The target is a nuclear transport factor 2 family protein from unclassified Marinobacter.

Target sequence: MTVHSFNGHDATTNQQLSLLQEFMNLFNTIQAKRIGPLDAVYHPDVKFQDPFVTIQTRPELARYLEAAYHNVLSCRFQFGDPVLSGNAAYLPWLMTVCHKRLRGGDPIVVEGVSYLRDCDGRIIWHRDYFDAGQLVYENIPVLGAVVRWLRRHAG

Starting binder sequence: GLSAEAIALIKRVIREAIKNSEDNASINKLAKEQYRTAEKIQAAGGKDQGLIAELKAGLDKLKAEAKKEGNIEVVPLVEAIQLILYYSQ

The two are predicted to dock like this:
């Protein structure tokens, strides 16, 4: 079965899958501290959210990604199969990242999902869901001390 | 008020934020300001509510600046301090 055999949505679904491929390519080319052009993937009015921030507009997203990857030594995504619903896509992934200020640069594995909505053939909404503990809290030793303190005092 | 253990832990977390902002002058300056406020709280025995309010406001500013600048290391450090303050009051 090919992509164009989906129930009456073949052309729209093909556009979504092509957009998702461009999205996946963009994030798997970051490992050399090179952020590919966002114009092909993101709508100018995109809204982005992850566990740390909410960003509005494509220029601000570019600034955020550039800053967030500043200390990344390498980053690779293993993308799973997307689930499509209307103009939305749920794209699961496994990220392996080496960050010079987290875990001494040793590999950190984080499971997550990108929720994406498209408009005019580009992503207009992007939200990443992942456990900030897997990425950051577990990999900065002083935060372990905070968790132990909280367990004694919060409950 | 803040216990001696809570103040010491807050200071440890702020020192980590200072370390993780050495390449960003605006974040680094704000983090150092919070450390000085924590020292004043410690000197006052952890009971000066004006200084504690000053720390809370300063942490809000620090978190906002870290978010604006994309410093994903400092944001959770500030949030950890905010949790210590919440459960100490």
């Amino acid at each position: 079965m090919t992509v164009h055999s989906f129930n009456g949505h073949d052309a729209t679904t093909n556009q979504q899958l092509s957009l998702l491929q461009e999205f996946m390519n963009l994030f798997n080319t970051i490992q050399a501290k090179r952020i590919g052009p966002l114009d092909a993937v993101y709508h100018p009015d995109v809204k982005f959210q992850d566990p740390f921030v909410t960003i509005q507009t494509r220029p601000e997203l570019a600034r955020y990604l550039e800053a967030a990857y500043h200390n990344v030594l390498s980053c690779r995504f293993q993308f799973g199969d997307p689930v499509l619903s209307g103009n939305a896509a749920y794209l699961p992934w496994l990220m392996t990242v080496c960050h010079k200020r987290l875990r001494g640069g040793d590999p950190i594995v984080v499971e997550g999902v990108s929720y994406l909505r498209d408009c005019d053939g580009r992503i207009i909404w992007h939200r990443d869901y992942f456990d900030a503990g897997q990425l950051v809290y577990e990999n900065i030793p002083v935060l372990g001390a905070v968790v132990r303190w909280l367990r004694r005092h919060a409950g | 008020g803040l216990s001696a253990e809570a103040i010491a832990l807050i200071k440890r977390v702020i020192r980590e934020a200072i370390k993780n902002s050495e390449d960003n002058a605006s974040i680094n300056k704000l983090a150092k300001e919070q450390y000085r406020t924590a020292e004043k709280i410690q000197a006052a025995g952890g009971k000066d509510q004006g200084l504690i309010a000053e720390l809370k406001a300063g942490l809000d500013k620090l978190k906002a600046e870290a978010k604006k600048e994309g410093n994903i290391e400092v944001v959770p450090l500030v949030e950890a301090i905010q949790l210590i303050l919440y459960y100490s009051q």

Every structure and every effect described here is computed by a structure prediction model, and none has been confirmed by experiment.

### Trial 1: A6L/E79F

The first mutant changes two helical positions of the binder. Ala6, on helix 1, packs against the target's Trp149. Glu79, on helix 4, hydrogen-bonds to the target's Tyr137. A6L lengthens a small apolar side chain, while E79F replaces a charged one with an aromatic ring.

The double mutant scores below the incumbent, so the starting design stays in place. The model finds no reliable placement for either new side chain. Leu6 may be too bulky beside Trp149, and Phe79 cannot replace the lost hydrogen bond, but the pair was tested together and the blame cannot be divided.

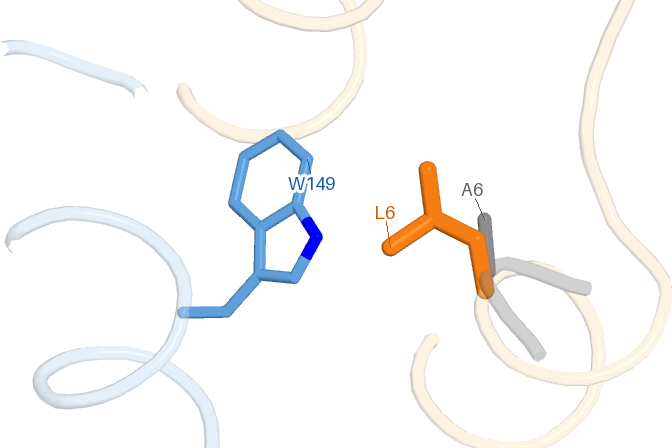
A6L beside the target's Trp149, with the old side chain in gray, the new one in orange and the target's residues in blue. The close-ups each come from a single predicted structure, whose polar contacts are dashed; the discussion ignores those that don't recur across predictions.

### Trial 2: L77F

Leu77 sits on helix 4 of the binder and packs against the target's Leu143, one apolar side chain against another. L77F keeps the position apolar but swaps a branched chain for a larger, flat ring.

The mutation is predicted to impair binding, and the incumbent is kept. Phe77 has no dependable modelled position, so its contacts cannot be read. Since both residues are greasy, polarity is an unlikely cause; the ring's size or shape is the more plausible one.

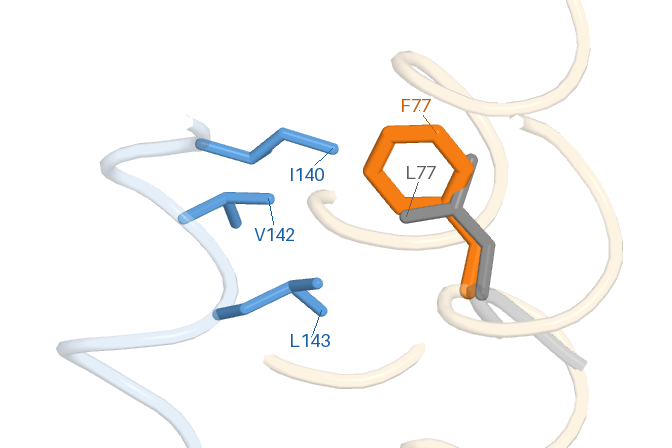
L77F near the target's Ile140, Val142 and Leu143.

### Trial 3: E73R/I84D

Both mutations fall on helix 4. Glu73 hydrogen-bonds to the target's His99, and E73R reverses its charge. Ile84 packs against the target's Val146 and Trp149, and I84D puts a negative charge where an apolar side chain had been.

Computed binding goes down by a large margin, and the incumbent is unchanged. Neither Arg73 nor Asp84 is placed with confidence. A charged Asp84 would be poorly matched to Val146 and Trp149, which is a likely part of the loss, though the share due to Arg73 remains unknown.

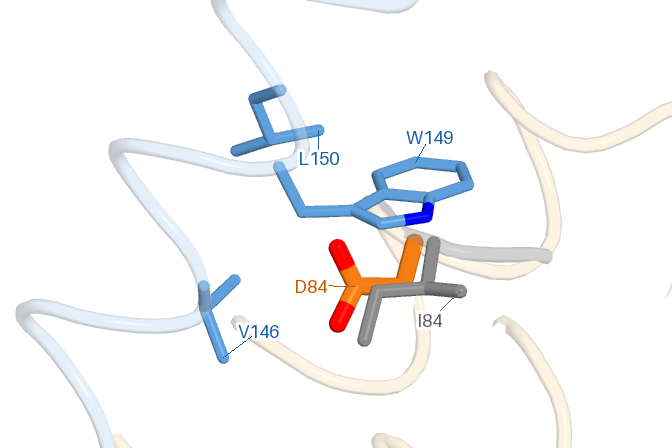
I84D laid onto the earlier design's pose, near the target's Val146, Trp149 and Leu150.

### Trial 4: N71D

Asn71 lies in the loop before helix 4 of the binder and has no lasting contact with the target. N71D is nearly a same-size exchange, but it adds a negative charge.

The mutation is predicted to be neutral, and the incumbent carries on. Asp71 also lacks a stable partner on the target. Elsewhere, the binder's Asn20 now packs against the target's Arg101, without a visible gain in the prediction. A charge that meets no partner can reasonably be expected to change little.

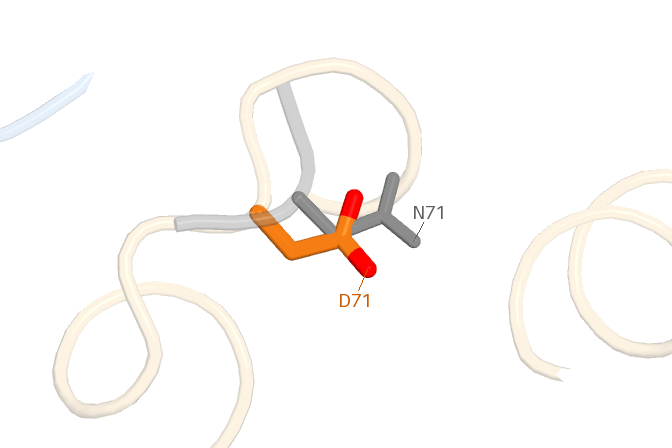
N71D in the binder's loop, with no target residue close enough to be drawn.

### Trial 5: K67W/I72F

Lys67, on helix 3, packs against the target's Val53, and Ile72, at the start of helix 4, packs against the target's Phe52. This mutant places a large aromatic side chain at each position.

Predicted binding is weaker than the incumbent's, so neither mutation is carried forward. The model cannot settle where Trp67 or Phe72 goes. Two bulky rings may crowd this area, but the trial does not show whether one or both are at fault.

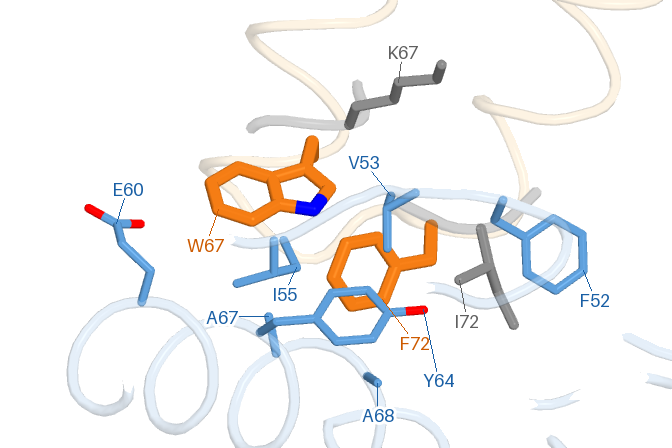
I72F and K67W near the target's Phe52, Val53, Ile55, Glu60, Tyr64, Ala67 and Ala68.

### Trial 6: E22A/E69V

Glu22, in the loop after helix 1, makes no steady contact with the target. Glu69, at the end of helix 3, comes only marginally close to the target's Ala67. The mutant removes both negative charges, leaving a small Ala22 and an apolar Val69.

It scores level with the incumbent, which stays. Ala22 is still free of the target, and Val69 has the same marginal approach to Ala67. With so little contact before or after, a flat result is unsurprising.

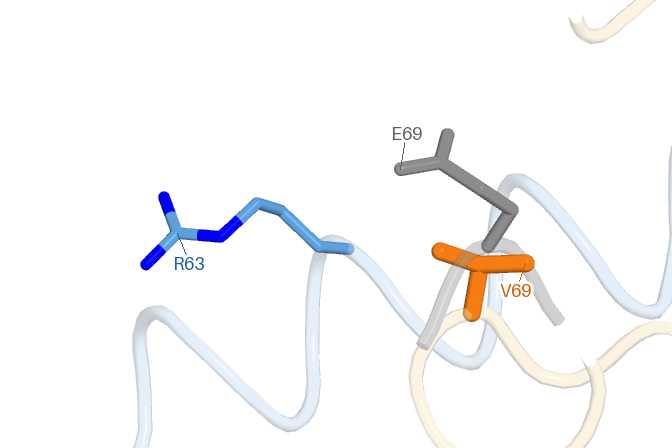
E69V near the target's Arg63.

### Trial 7: E73Q

Glu73 is tested again, this time alone. Its hydrogen bond to the target's His99 is the contact at stake, and E73Q keeps the side chain's length and polarity while removing its charge.

No real change in computed binding follows, and the incumbent holds. Gln73 also hydrogen-bonds to His99. In this design, then, the position seems to need a polar side chain of this length more than it needs a negative charge.

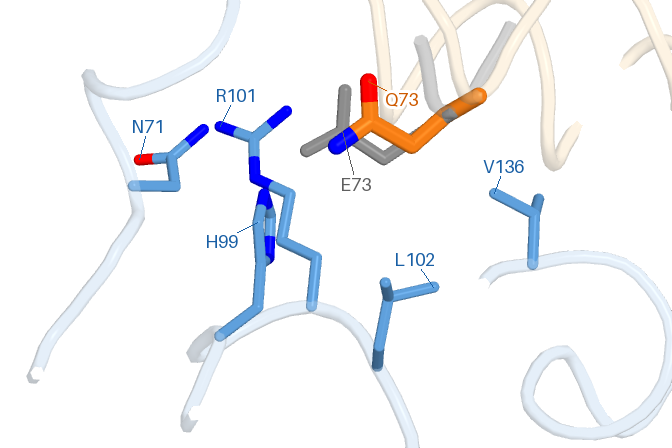
E73Q near the target's Asn71, His99, Arg101, Leu102 and Val136.

### Trial 8: E69D

Glu69 returns as well. E69D keeps the negative charge on a shorter side chain, at a position that only grazes the target's Ala67.

The mutation is predicted to be neutral, so the incumbent remains. Asp69 has the same slight proximity to Ala67. Together with the earlier double mutant containing Val69, this suggests that the position contributes little, whether charged or apolar.

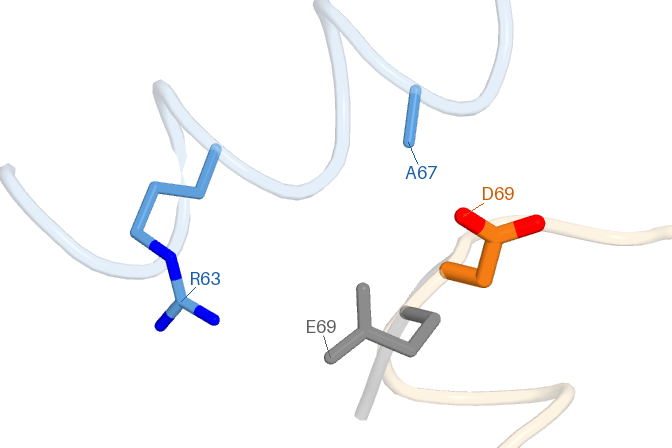
E69D near the target's Arg63 and Ala67.

### Trial 9: N20D/P76I

Asn20, on helix 1, uses its backbone to hydrogen-bond to the target's Arg101. Pro76, on helix 4, packs against the target's Val136 and Tyr137. N20D introduces a negative charge, and P76I introduces a flexible, branched apolar side chain.

The double mutant ranks about even with the incumbent and is not adopted. Asp20 packs against Arg101, but the backbone hydrogen bond is gone. Ile76 keeps both former contacts and adds the target's Phe52, while the binder's Glu79 loses its hydrogen bond to Tyr137. Gains and losses may offset each other, though the two mutations cannot be judged separately.

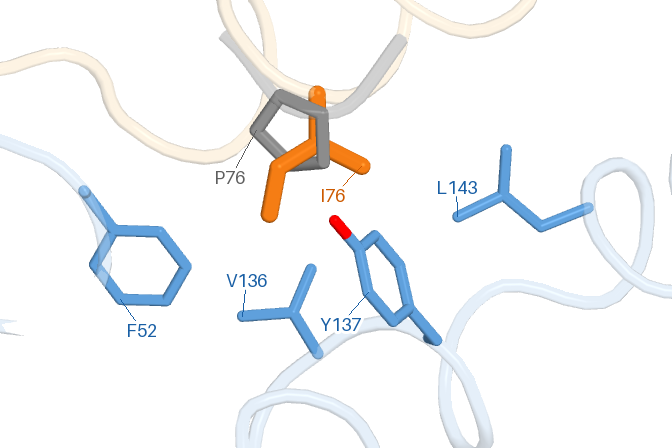
P76I near the target's Phe52, Val136, Tyr137 and Leu143.

### Trial 10: R12F/G70T

Arg12, on helix 1, packs against the target's Val142. Gly70, in the loop between helices 3 and 4, has no side chain and only brushes the target's Tyr64, Ala67 and Ala68. R12F trades a long charged chain for an aromatic ring, and G70T adds a small polar side chain.

The mutant scores below the incumbent and is set aside. Neither Phe12 nor Thr70 has a trustworthy modelled position. The contacts therefore do not explain the loss, nor do they show which mutation causes it.

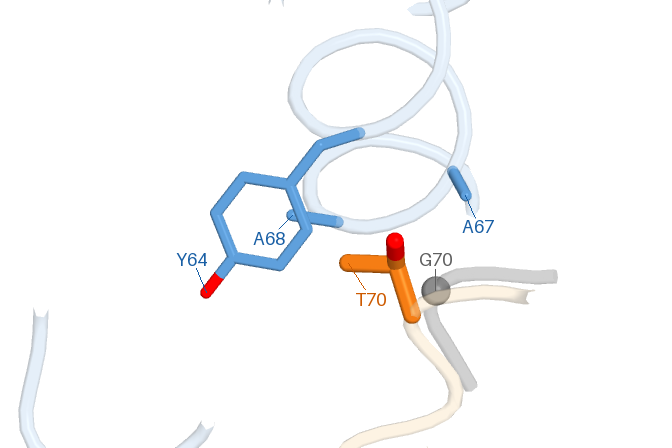
G70T near the target's Tyr64, Ala67 and Ala68.

### Trial 11: L9F

Leu9, on helix 1, packs against three of the target's apolar residues: Ala145, Val146 and Trp149. L9F offers them a larger aromatic ring.

The mutation is predicted to be deleterious, and the incumbent keeps its Leu9. Phe9 is not confidently placed. As the position remains apolar, the added bulk is a more likely problem than any change in polarity.

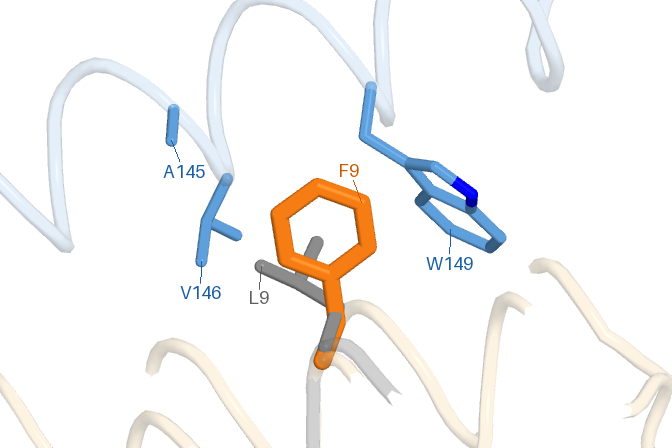
L9F near the target's Ala145, Val146 and Trp149.

### Trial 12: G70Y

Gly70 is revisited by itself. It still makes only light contact with the target's Tyr64, Ala67 and Ala68, and G70Y adds a large aromatic side chain bearing a hydroxyl group.

Predicted binding is far stronger, and the mutant becomes the new incumbent. Tyr70 packs against the target's Val53, Ile55, Glu60, Arg63, Tyr64 and Ala67, and hydrogen-bonds to Glu60. The likely reason is that a side chain both aromatic and polar now fills a place where glycine offered almost nothing. Nearby, the binder's Ile72 gains Val136 while Pro76 loses it; Glu22 gains a salt bridge with Arg101, and Glu79 loses its hydrogen bond to Tyr137.

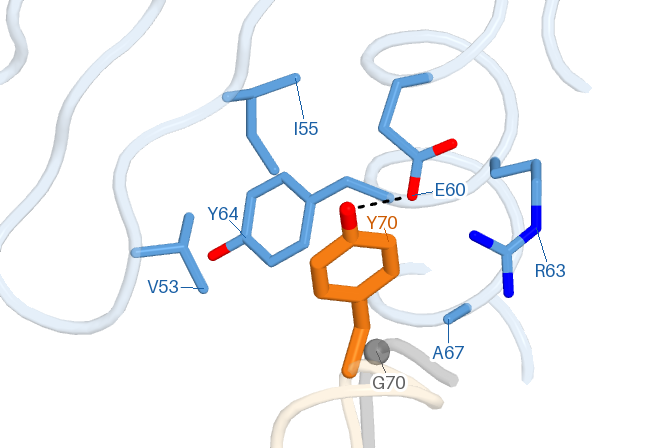
G70Y among the target's Val53, Ile55, Glu60, Arg63, Tyr64 and Ala67.

### Trial 13: E16I

On the Tyr70 background, Glu16 of helix 1 packs against the target's Ile140 and Val142. E16I replaces its charged side chain with an apolar one, which looks like a closer match to those two neighbors.

Even so, the mutant scores about the same as the incumbent, which is retained. Ile16 touches Val142 but no longer Ile140. The binder's Glu73 gains packing on Arg101, while Glu22 loses its salt bridge with that residue. Better-matched polarity may be offset by these losses.

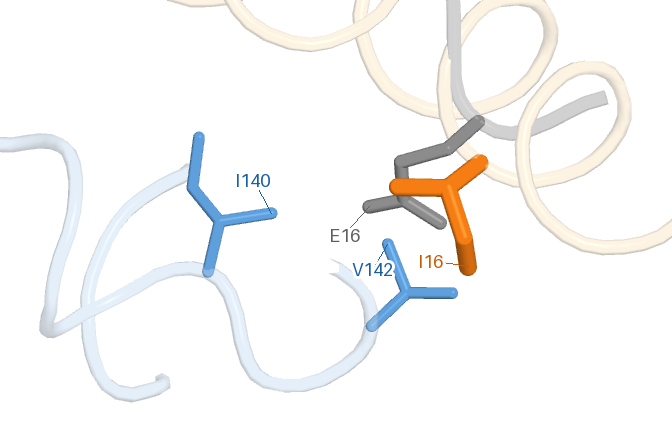
E16I near the target's Ile140 and Val142.

### Trial 14: P76I

P76I now appears without a partner mutation. In the incumbent, Pro76 packs against the target's Tyr137 alone. Isoleucine is also apolar, but its side chain is longer and more flexible.

The mutation is predicted to improve binding, and the mutant becomes the incumbent. Ile76 packs against Val136, Tyr137 and Ile140, a broader apolar contact that probably accounts for the gain. The binder's Glu16 also reaches Pro141, while Ile72 gives up Val136. The earlier neutral result paired P76I with N20D and lacked Tyr70, so the two trials are not a direct comparison.

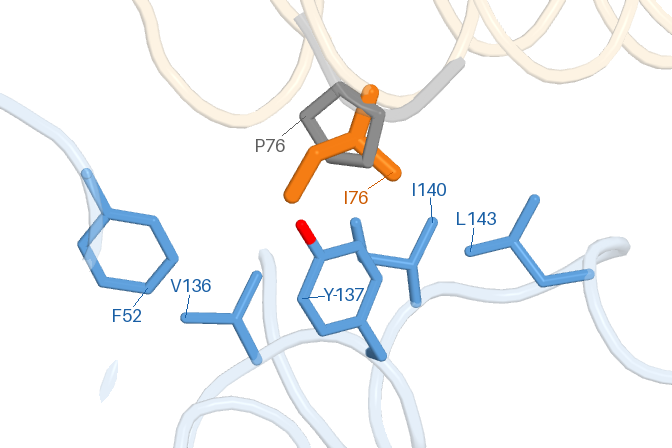
P76I near the target's Phe52, Val136, Tyr137, Ile140 and Leu143.

### Trial 15: K19A

Lys19, on helix 1, hydrogen-bonds to the target's Arg101 through its backbone. K19A removes the long, positively charged side chain and leaves a methyl group.

The computed effect is neutral, and the incumbent is unchanged. Ala19 only just approaches Arg101, and the backbone hydrogen bond is no longer seen. The binder's Glu22 loses its salt bridge with Arg101, and Tyr70 stops packing on Glu60. These losses would suggest a weaker interface, so the contacts do not explain the flat result; removing a positive charge near Arg101 may compensate.

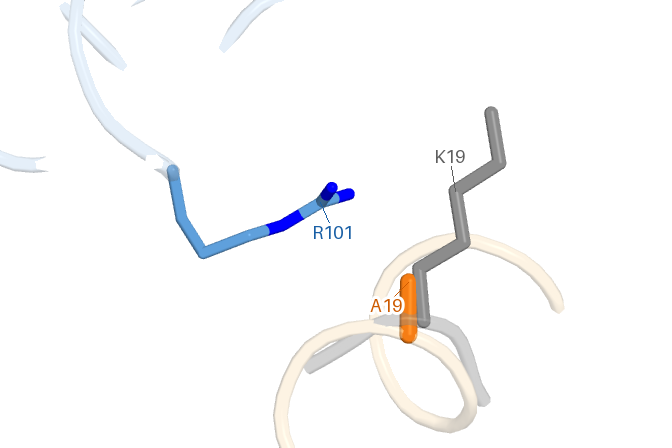
K19A near the target's Arg101.

### Trial 16: N20M/N71D

Asn20 packs against the target's Arg101 in the incumbent, while Asn71 has no steady partner. N20M brings in a long apolar side chain, and N71D adds the negative charge already tried alone on the starting design.

This mutant scores above the incumbent and replaces it. Met20 packs against Arg101 and hydrogen-bonds to it through its backbone. Asp71 forms a salt bridge with Arg101, and the binder's Glu73 now both packs on that residue and pairs with its charge, while Glu22 loses its own salt bridge there. More opposite charge around Arg101 is a plausible reason, but the gain belongs to the pair, as neither mutation is isolated on this background.

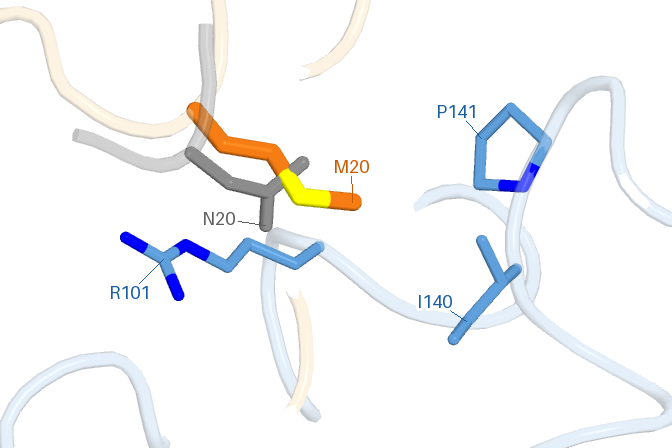
N20M near the target's Arg101, Ile140 and Pro141.

### Trial 17: I84F

Ile84, on helix 4, packs against the target's Val146 and Trp149. I84F keeps the position apolar but makes it larger and aromatic.

Computed binding goes down, and the incumbent retains Ile84. Phe84 still packs on Trp149 but loses Val146. Two neighboring contacts vanish as well: the binder's Ala6 with Trp149, and Ala80 with Val146. The bigger ring probably disturbs a closely packed apolar patch.

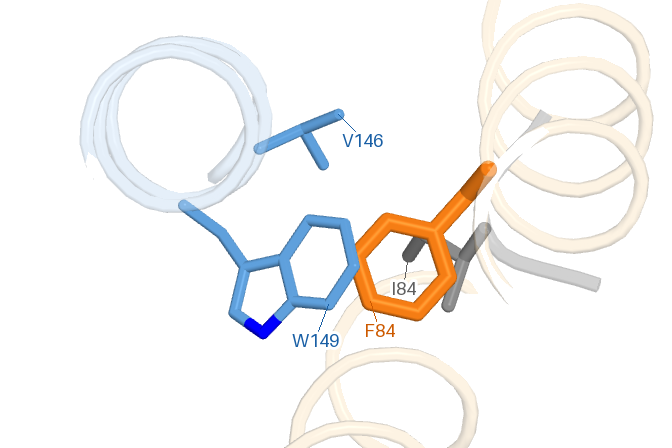
I84F near the target's Val146 and Trp149.

### Trial 18: E73S

In the incumbent, Glu73 packs against the target's Arg101 and Ile140 and forms a salt bridge with Arg101. E73S leaves a short, uncharged polar side chain.

The mutation is predicted to impair binding and is not kept. Ser73 makes only faint contact with Leu102 and Ile140. Asp71 loses its salt bridge with Arg101, and Met20 loses its backbone hydrogen bond there, although Met20 gains Ile140 and Glu22 regains a salt bridge with Arg101. Losing both length and charge beside Arg101 is the likely cause.

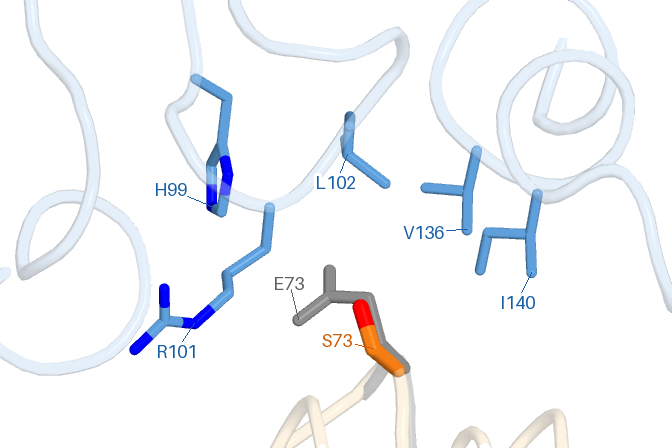
E73S near the target's His99, Arg101, Leu102, Val136 and Ile140.

### The best design

The best design overall is the N20M/N71D mutant, which also carries G70Y and P76I. Its predicted binding is far stronger than that of the starting design.

Final binder sequence: GLSAEAIALIKRVIREAIKMSEDNASINKLAKEQYRTAEKIQAAGGKDQGLIAELKAGLDKLKAEAKKEYDIEVVILVEAIQLILYYSQ

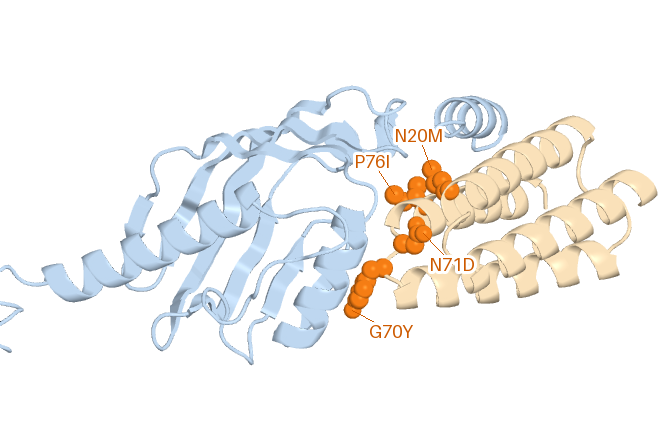
The whole final complex, with the target in pale blue, the binder in pale orange and the side chains that differ from the start as orange spheres.

### What this target wants from a binder

The predictions favor an apolar core on helices 1 and 4. Leu9 and Ile84 face the target's Val146 and Trp149, and Leu77 lies near Ile140 and Leu143. Phenylalanine is predicted to be worse at each of these three positions, so apolar character alone is not enough; size and shape appear to matter. A charge at position 84 looks unwise, though Asp84 was tested only alongside E73R.

At position 70, the predictions strongly favor tyrosine, which can pack around the target's Tyr64 and hydrogen-bond to Glu60. Threonine there was tried only with R12F, so its own effect is unknown. Position 76 favors isoleucine once Tyr70 is present, with Tyr137 and Ile140 as its partners in the final design.

Around the target's Arg101, negative charge appears useful. Glu73 suits the final design better than serine, although glutamine was an equal substitute in the starting design, where the contact was with His99. Asp71 helps only in company with Met20, having been neutral by itself at the start.

Positions 16, 19 and 69 tolerate the changes tried, so they offer little predicted gain. The losses seen with A6L/E79F, K67W/I72F and R12F/G70T advise caution about added bulk, but they do not identify which residue in each pair is responsible.